# Side-chain swaps in a minibinder against an Hpt domain

The binder covered a largely helical surface of an Hpt domain-containing protein from a Pseudomonadota bacterium, where a patch of leucines was bordered by polar residues and a short loop. Structures and changes in binding were all computed predictions, with nothing measured.

Target sequence: MHKGILDAEIVQGLVDLETDGSPGLIAELLALLQDSAPQAFDAIATGIARADAPAVSSAAHSLKSSFANLGATDLSRVCMEIEQGARRGDLGGAAERLGELKAGFPAVEQALRELTLSLAK

Starting 88-residue binder: MTALEKLKARAQELLDQAKQLVKEQQDPAETIAAINDKLQELEDAHKEAVKGQTSPEKMDITLAKAPYKKPIVKQKKIAEDRLDAILN

The predicted pose of the binder on its target:
């Protein structure tokens, strides 16, 4: 019910899987994201500070996939921009993009949490 | 084989076994119990597959399990309906 934060089609796919035999699926995926995203944010920040483009690209790539799987497609696109810049050796906008990720992440967490609560009935 | 590939292979095997149990079992209560055992084996395979994996890898493995679990639960439902028909 946080329209625009999570892609509706991807969310519906997750809801269908959970209601059709996989109770707790979305809560489990959220827990994995909450474990990995701060680590990826730190890895990107460290990579920027050290001018380590491969490390930035690798961390951004993993985070891109995690956000996409959960319907956070706007944040996934930001990750893709960091990844693509890093692959060409360009970290110039990466710090700003990382700021966007950190700013947007709590809303994604809240939307997923509310979704899990709505399914717990 | 990757952990993901190992999970998918085991999940498919368990699904095939659940389908066979419904096809061959005459006692729905015994069929339900046997399918519950297959569902537990799937959860055990999932636990094994995620050992030592990163959180993004665990997410992929967990997402891959759900589409196999759904049809196994469907086989259990078929046996449950048969049992209900006998008891009611």
């Amino acid at each position: 019910m946080h329209k625009g934060i999570l892609d509706a089609e991807i969310v519906q796919g997750l809801v269908d899987l959970e209601t059709d035999g996989s109770p707790g699926l979305i809560a489990e995926l959220l827990a994995l994201l909450q474990d990995s995203a701060p680590q990826a944010f730190d890895a990107i920040a460290t990579g920027i500070a050290r001018a380590d483009a491969p490390a930035v690209s690798s961390a951004a790539h993993s985070l891109k996939s995690s956000f996409a799987n959960l319907g956070a497609t706007d944040l996934s696109r930001v990750c893709m921009e960091i990844e693509q810049g890093a692959r060409r050796g360009d970290l110039g906008g990466a710090a700003e993009r990382l700021g966007e990720l950190k700013a947007g992440f709590p809303a994604v967490e809240q939307a997923l949490r509310e979704l899990t609560l709505s399914l717990a009935k | 084989m990757t952990a993901l590939e190992k999970l998918k292979a085991r999940a498919q095997e368990l699904l095939d076994q659940a389908k066979q149990l419904v096809k061959e079992q005459q006692d729905p209560a015994e069929t339900i119990a046997a399918i519950n055992d297959k569902l537990q084996e799937l959860e055990d395979a999932h636990k094994e597959a995620v050992k030592g994996q990163t959180s993004p890898e665990k997410m992929d493995i967990t997402l891959a399990k759900a589409p196999y679990k759904k049809p196994i639960v469907k086989q259990k439902k078929i046996a449950e309906d048969r049992l209900d028909a006998i008891l009611n």

The binder engaged through helix 3. Its M59, T62 and L63 gathered around target L29, with S55 near target D35 at one end of the interface and K70 paired with target D20 at the other. Each candidate was built from the running best and compared with it.

## 1. D60Y

The helix 3 swap D60Y was far inferior by the score. Binder D60 had hydrogen-bonded to target N69, whereas tyrosine found no steady partner, and binder S55, M59 and P67 each lost a contact. The bulky ring probably suited this polar spot poorly.

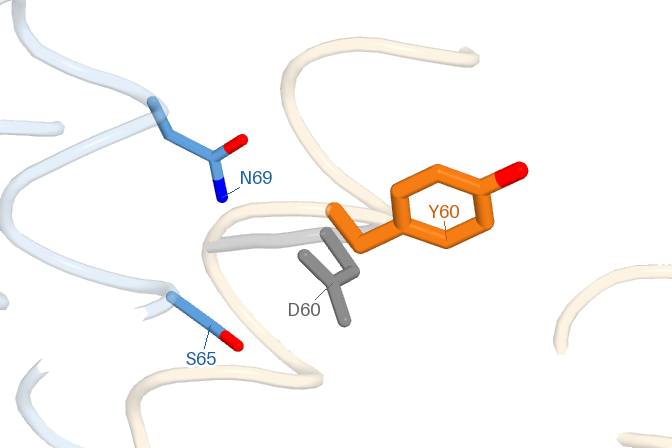
D60Y near target S65 and N69, with the old side chain gray, the new one orange and target residues blue. Dashes in these pictures mark polar contacts in a single prediction; the text goes by what most predictions agree on, which may be fewer bonds.

## 2. D60L and L63N

Together, D60L and L63N in helix 3 were far inferior, and no reliable binding pose emerged. Binder D60 had bonded to target N69, and L63 had rested against target L29 and N69. Reversing their polar and nonpolar characters plausibly mismatched both sites, but neither swap could be blamed individually.

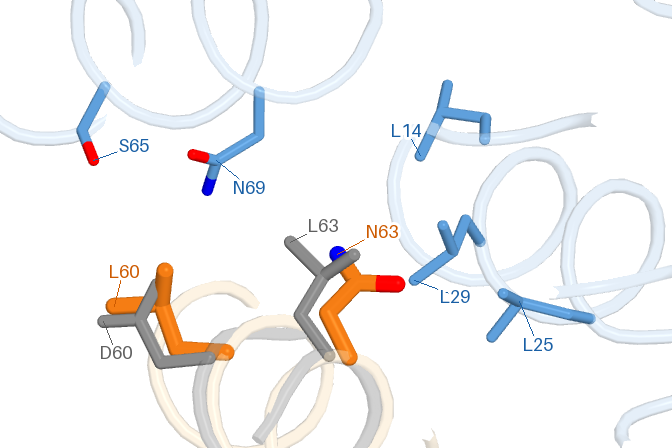
D60L and L63N, overlaid on the earlier pose, with target L14, L25, L29, S65 and N69.

## 3. P56I

P56I, early in helix 3, proved inferior by the score. Isoleucine kept proline's contact with target S36 and added S62, but binder M59 and D60 both lost target N69. A large nonpolar group among serines may have shifted the helix.

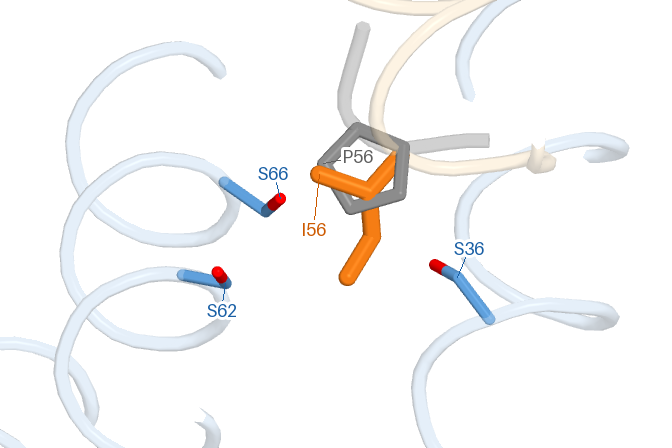
P56I with target S36, S62 and S66.

## 4. I61L

The helix 3 swap I61L was superior by the score and became the running best. Neither side chain touched the target steadily. Elsewhere, binder S55 gained packing against target D35 and V73 against G21, while the M59 contact with target L70 and the D60 hydrogen bond disappeared. Leucine favors helices more than isoleucine does, so the benefit may have been indirect.

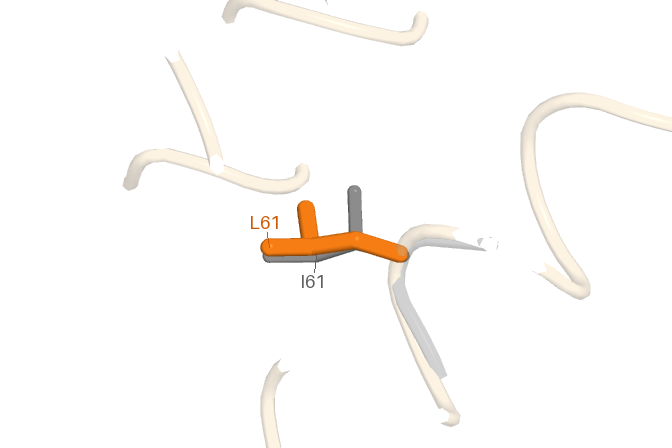
I61L, with no target residue close enough to be drawn.

## 5. P56A and A66L

Combining P56A and A66L in helix 3 gave a far inferior candidate. Alanine only grazed target S36, S62 and S66, where proline had rested on S36. Leucine retained the contacts of binder A66 with target L17 and L25, but binder K69 and V73 lost target G21. The extra bulk may have lifted that end, although this candidate could not separate the swaps.

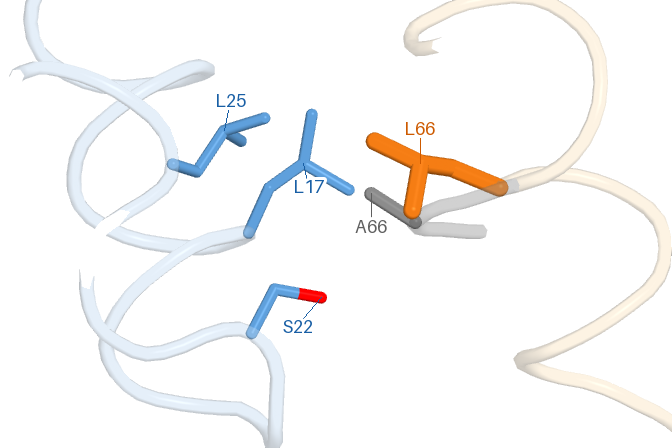
A66L with target L17, S22 and L25.

## 6. M59I

By the score, M59I in helix 3 was far inferior. Methionine had reached target L29, L32, L33, S66 and N69, while isoleucine kept only the leucines. Its shorter, branched side chain apparently could not span the site, and the return of the binder's D60 hydrogen bond did not compensate.

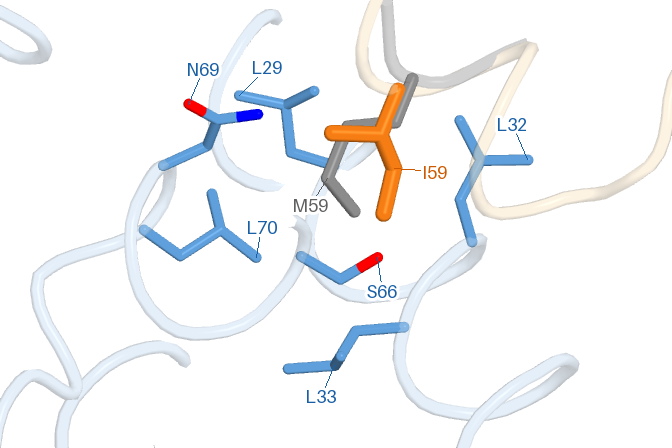
M59I with target L29, L32, L33, S66, N69 and L70.

## 7. P67R and V73L

The helix 3 pair P67R and V73L was superior and was carried forward alongside I61L. Binder residue 67 still lay against target L17, and residue 73 against G21. Binder M59 recovered target L70, and D60 again bonded to N69. Removing a mid-helix proline may have steadied the helix, or leucine may have covered the loop better; neither was tested alone.

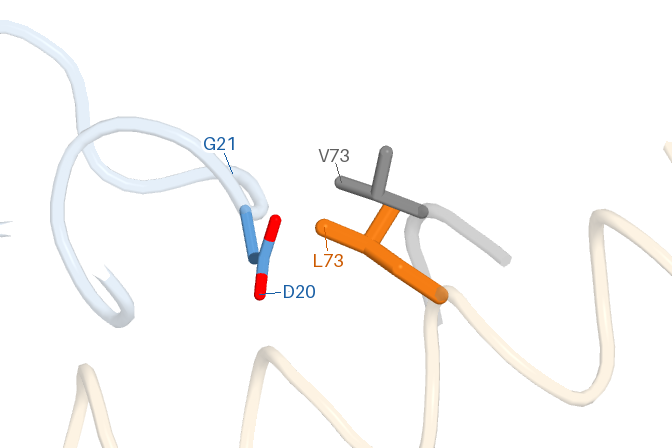
V73L with target D20 and G21.

## 8. K70R

K70R in helix 3 left the score essentially unchanged. Arginine preserved lysine's packing and salt bridge with target D20, as expected of another long, positive side chain. Binder T62 stopped packing against target E28, at no evident cost.

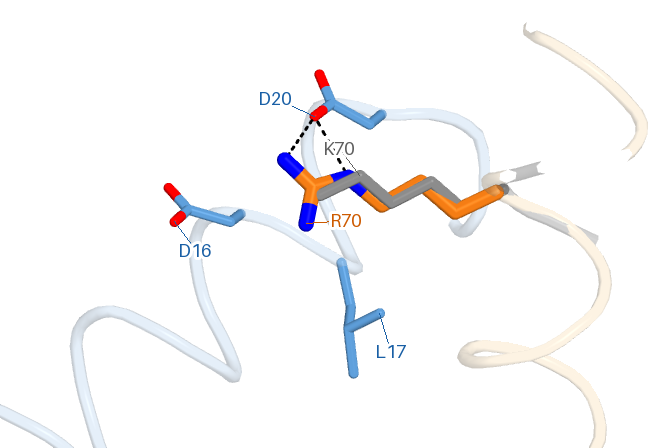
K70R with target D16, L17 and D20.

## 9. S55Y

The candidate carrying S55Y, early in helix 3, was far inferior. Tyrosine kept contact with target L32 and D35 and reached S36, but lost serine's hydrogen bond to D35, while binder P56 lost S36. The ring probably crowded an edge suited to a small hydrogen-bond donor.

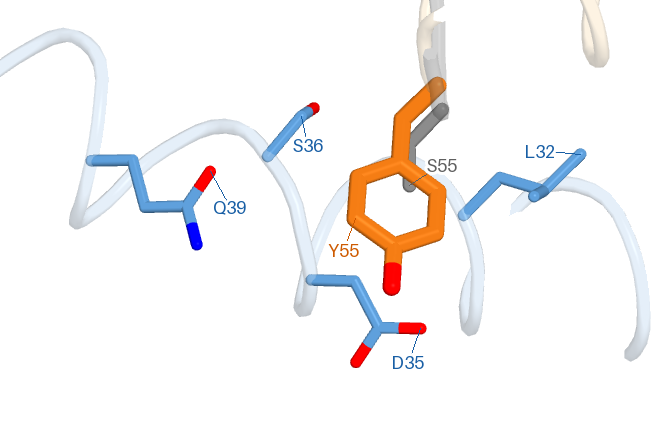
S55Y with target L32, D35, S36 and Q39.

## 10. D60E

With D60E in helix 3, the score was comparable to that of the running best. Glutamate maintained the hydrogen bond to target N69, although binder M59 lost its contact there. The site seemed to accept a carboxylate of either length.

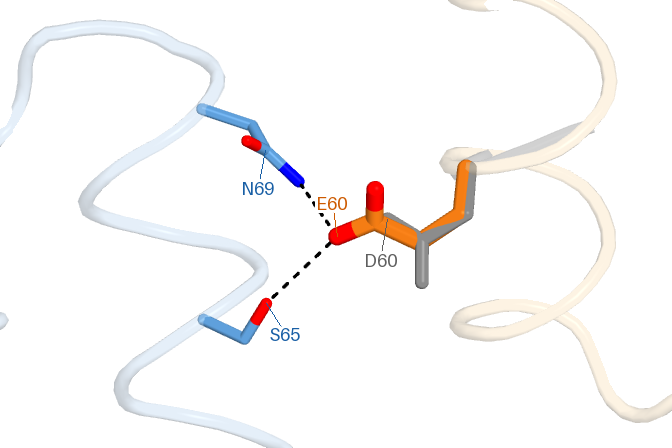
D60E with target S65 and N69.

## 11. A66N and L73W

A66N with L73W, both in helix 3, was inferior by the score. Asparagine kept target L25 and bonded to S22 but gave up L17, while tryptophan touched D20 as well as G21. Binder T62 lost a hydrogen bond to target E28, and K69 its packing on G21. Either enlargement could have disturbed the fit.

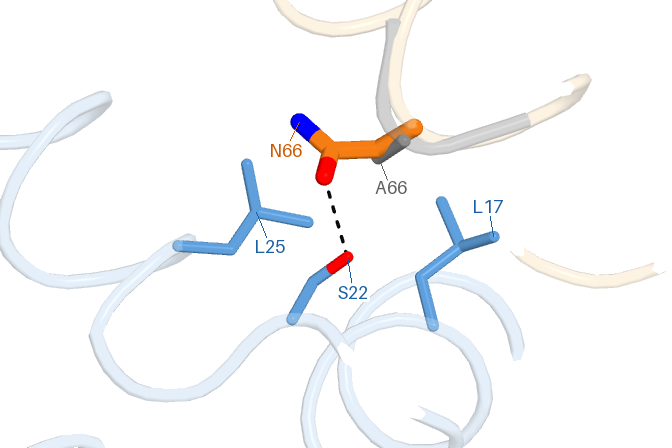
A66N with target L17, S22 and L25.

## 12. K70V

The score did not distinguish K70V, in helix 3, from the running best. Valine still touched target D20 but could not form lysine's salt bridge. That charge pair apparently contributed little, as is common where water competes for charges.

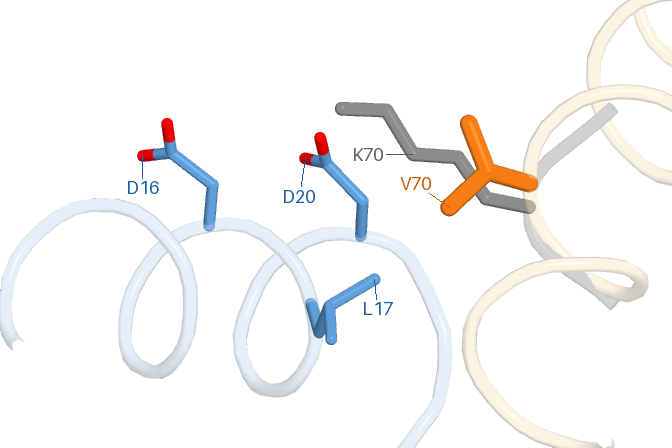
K70V with target D16, L17 and D20.

## 13. A66L

On its own, A66L in helix 3 was far inferior by the score. Leucine added target S22 to alanine's contacts with L17 and L25, but binder T62 lost its hold on target E28 and L29. The larger side chain probably wedged the helix away, which could also account for candidates 5 and 11.

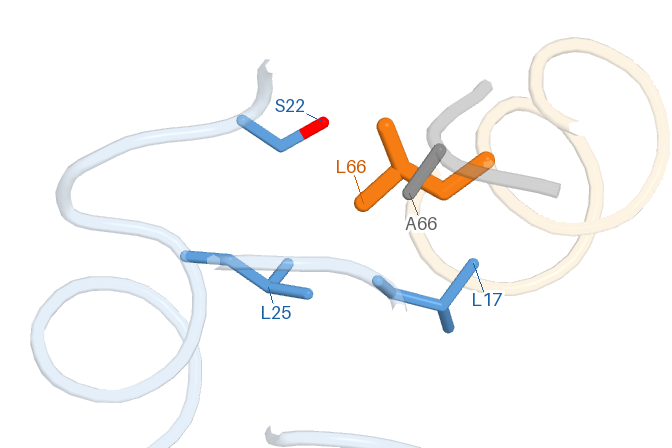
A66L with target L17, S22 and L25.

## 14. Q25H

Q25H, in a binder loop, made no appreciable difference to the score. Neither glutamine nor histidine contacted the target steadily, consistent with a polar position outside the interface.

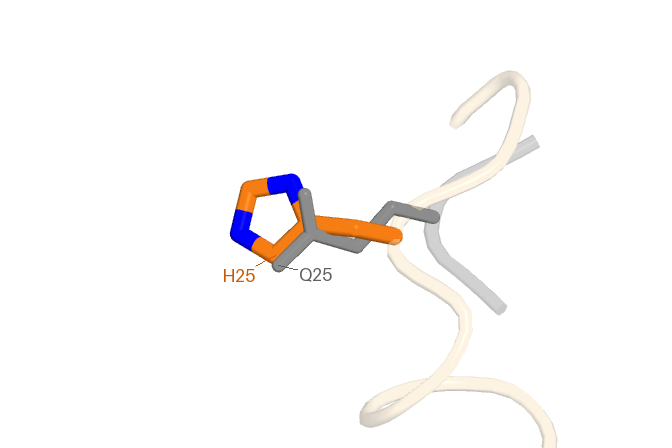
Q25H, with no target residue near enough to show.

## 15. Y68F

The helix 3 swap Y68F was on a par with the running best. Neither ring had a steady target partner, and the hydroxyl appeared dispensable.

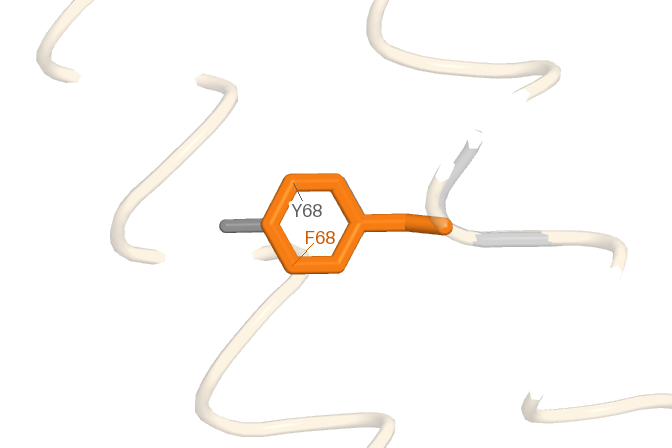
Y68F, with no target residue within drawing range.

## 16. P56T

P56T, early in helix 3, was neither superior nor inferior by the score. Threonine exchanged proline's contact with target S36 for packing against S62 and a hydrogen bond to S66. Its hydroxyl may have suited these serines better than the wholly nonpolar isoleucine had.

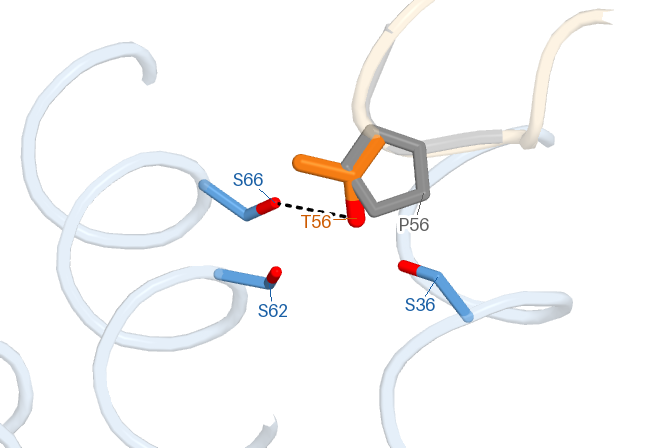
P56T with target S36, S62 and S66.

## 17. P56N

P56N at the same position also scored level with the running best. Asparagine left target S36, touched S62 and bonded to S66, while binder S55 picked up S36. The new polar contact again seemed only to offset what proline had provided.

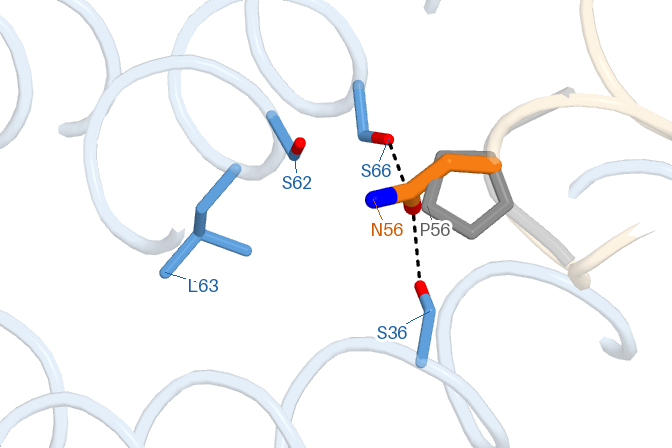
P56N with target S36, S62, L63 and S66.

## What the predictions favor

The overall best was candidate 7, carrying I61L, P67R and V73L. It was superior to the start by the score, and its interface was predicted with confidence.

Final binder: MTALEKLKARAQELLDQAKQLVKEQQDPAETIAAINDKLQELEDAHKEAVKGQTSPEKMDLTLAKARYKKPILKQKKIAEDRLDAILN

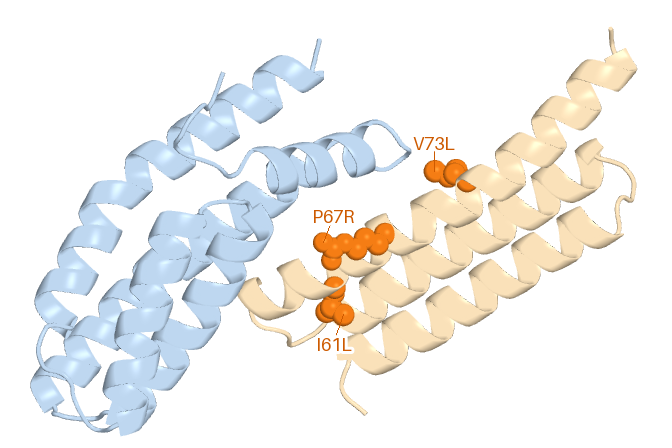
The final complex, with the target pale blue, the binder pale orange and side chains differing from the start as orange spheres.

The predictions favored a helix seated closely on the target's leucines. At the center, binder position 59 called for methionine's long, flexible side chain, spanning target L29, L32, L33, S66, N69 and L70, with binder T62 and L63 alongside on L29. Position 66 was best kept as small as alanine against target L17 and L25.

At the polar border, the predictions favored serine at binder position 55 for target D35, an acidic residue at 60 near target N69, and proline or a compact polar residue at 56. Leucine at 61 helped without a steady target contact, and R67 and L73 helped as a pair. Position 70 tolerated losing its charge.

The changes to avoid were tyrosine at 55 or 60, isoleucine at 56 or 59, added bulk at 66, and the pairing of L60 with N63. A larger side chain that reached more target residues often cost its neighbors their contacts and lowered predicted binding.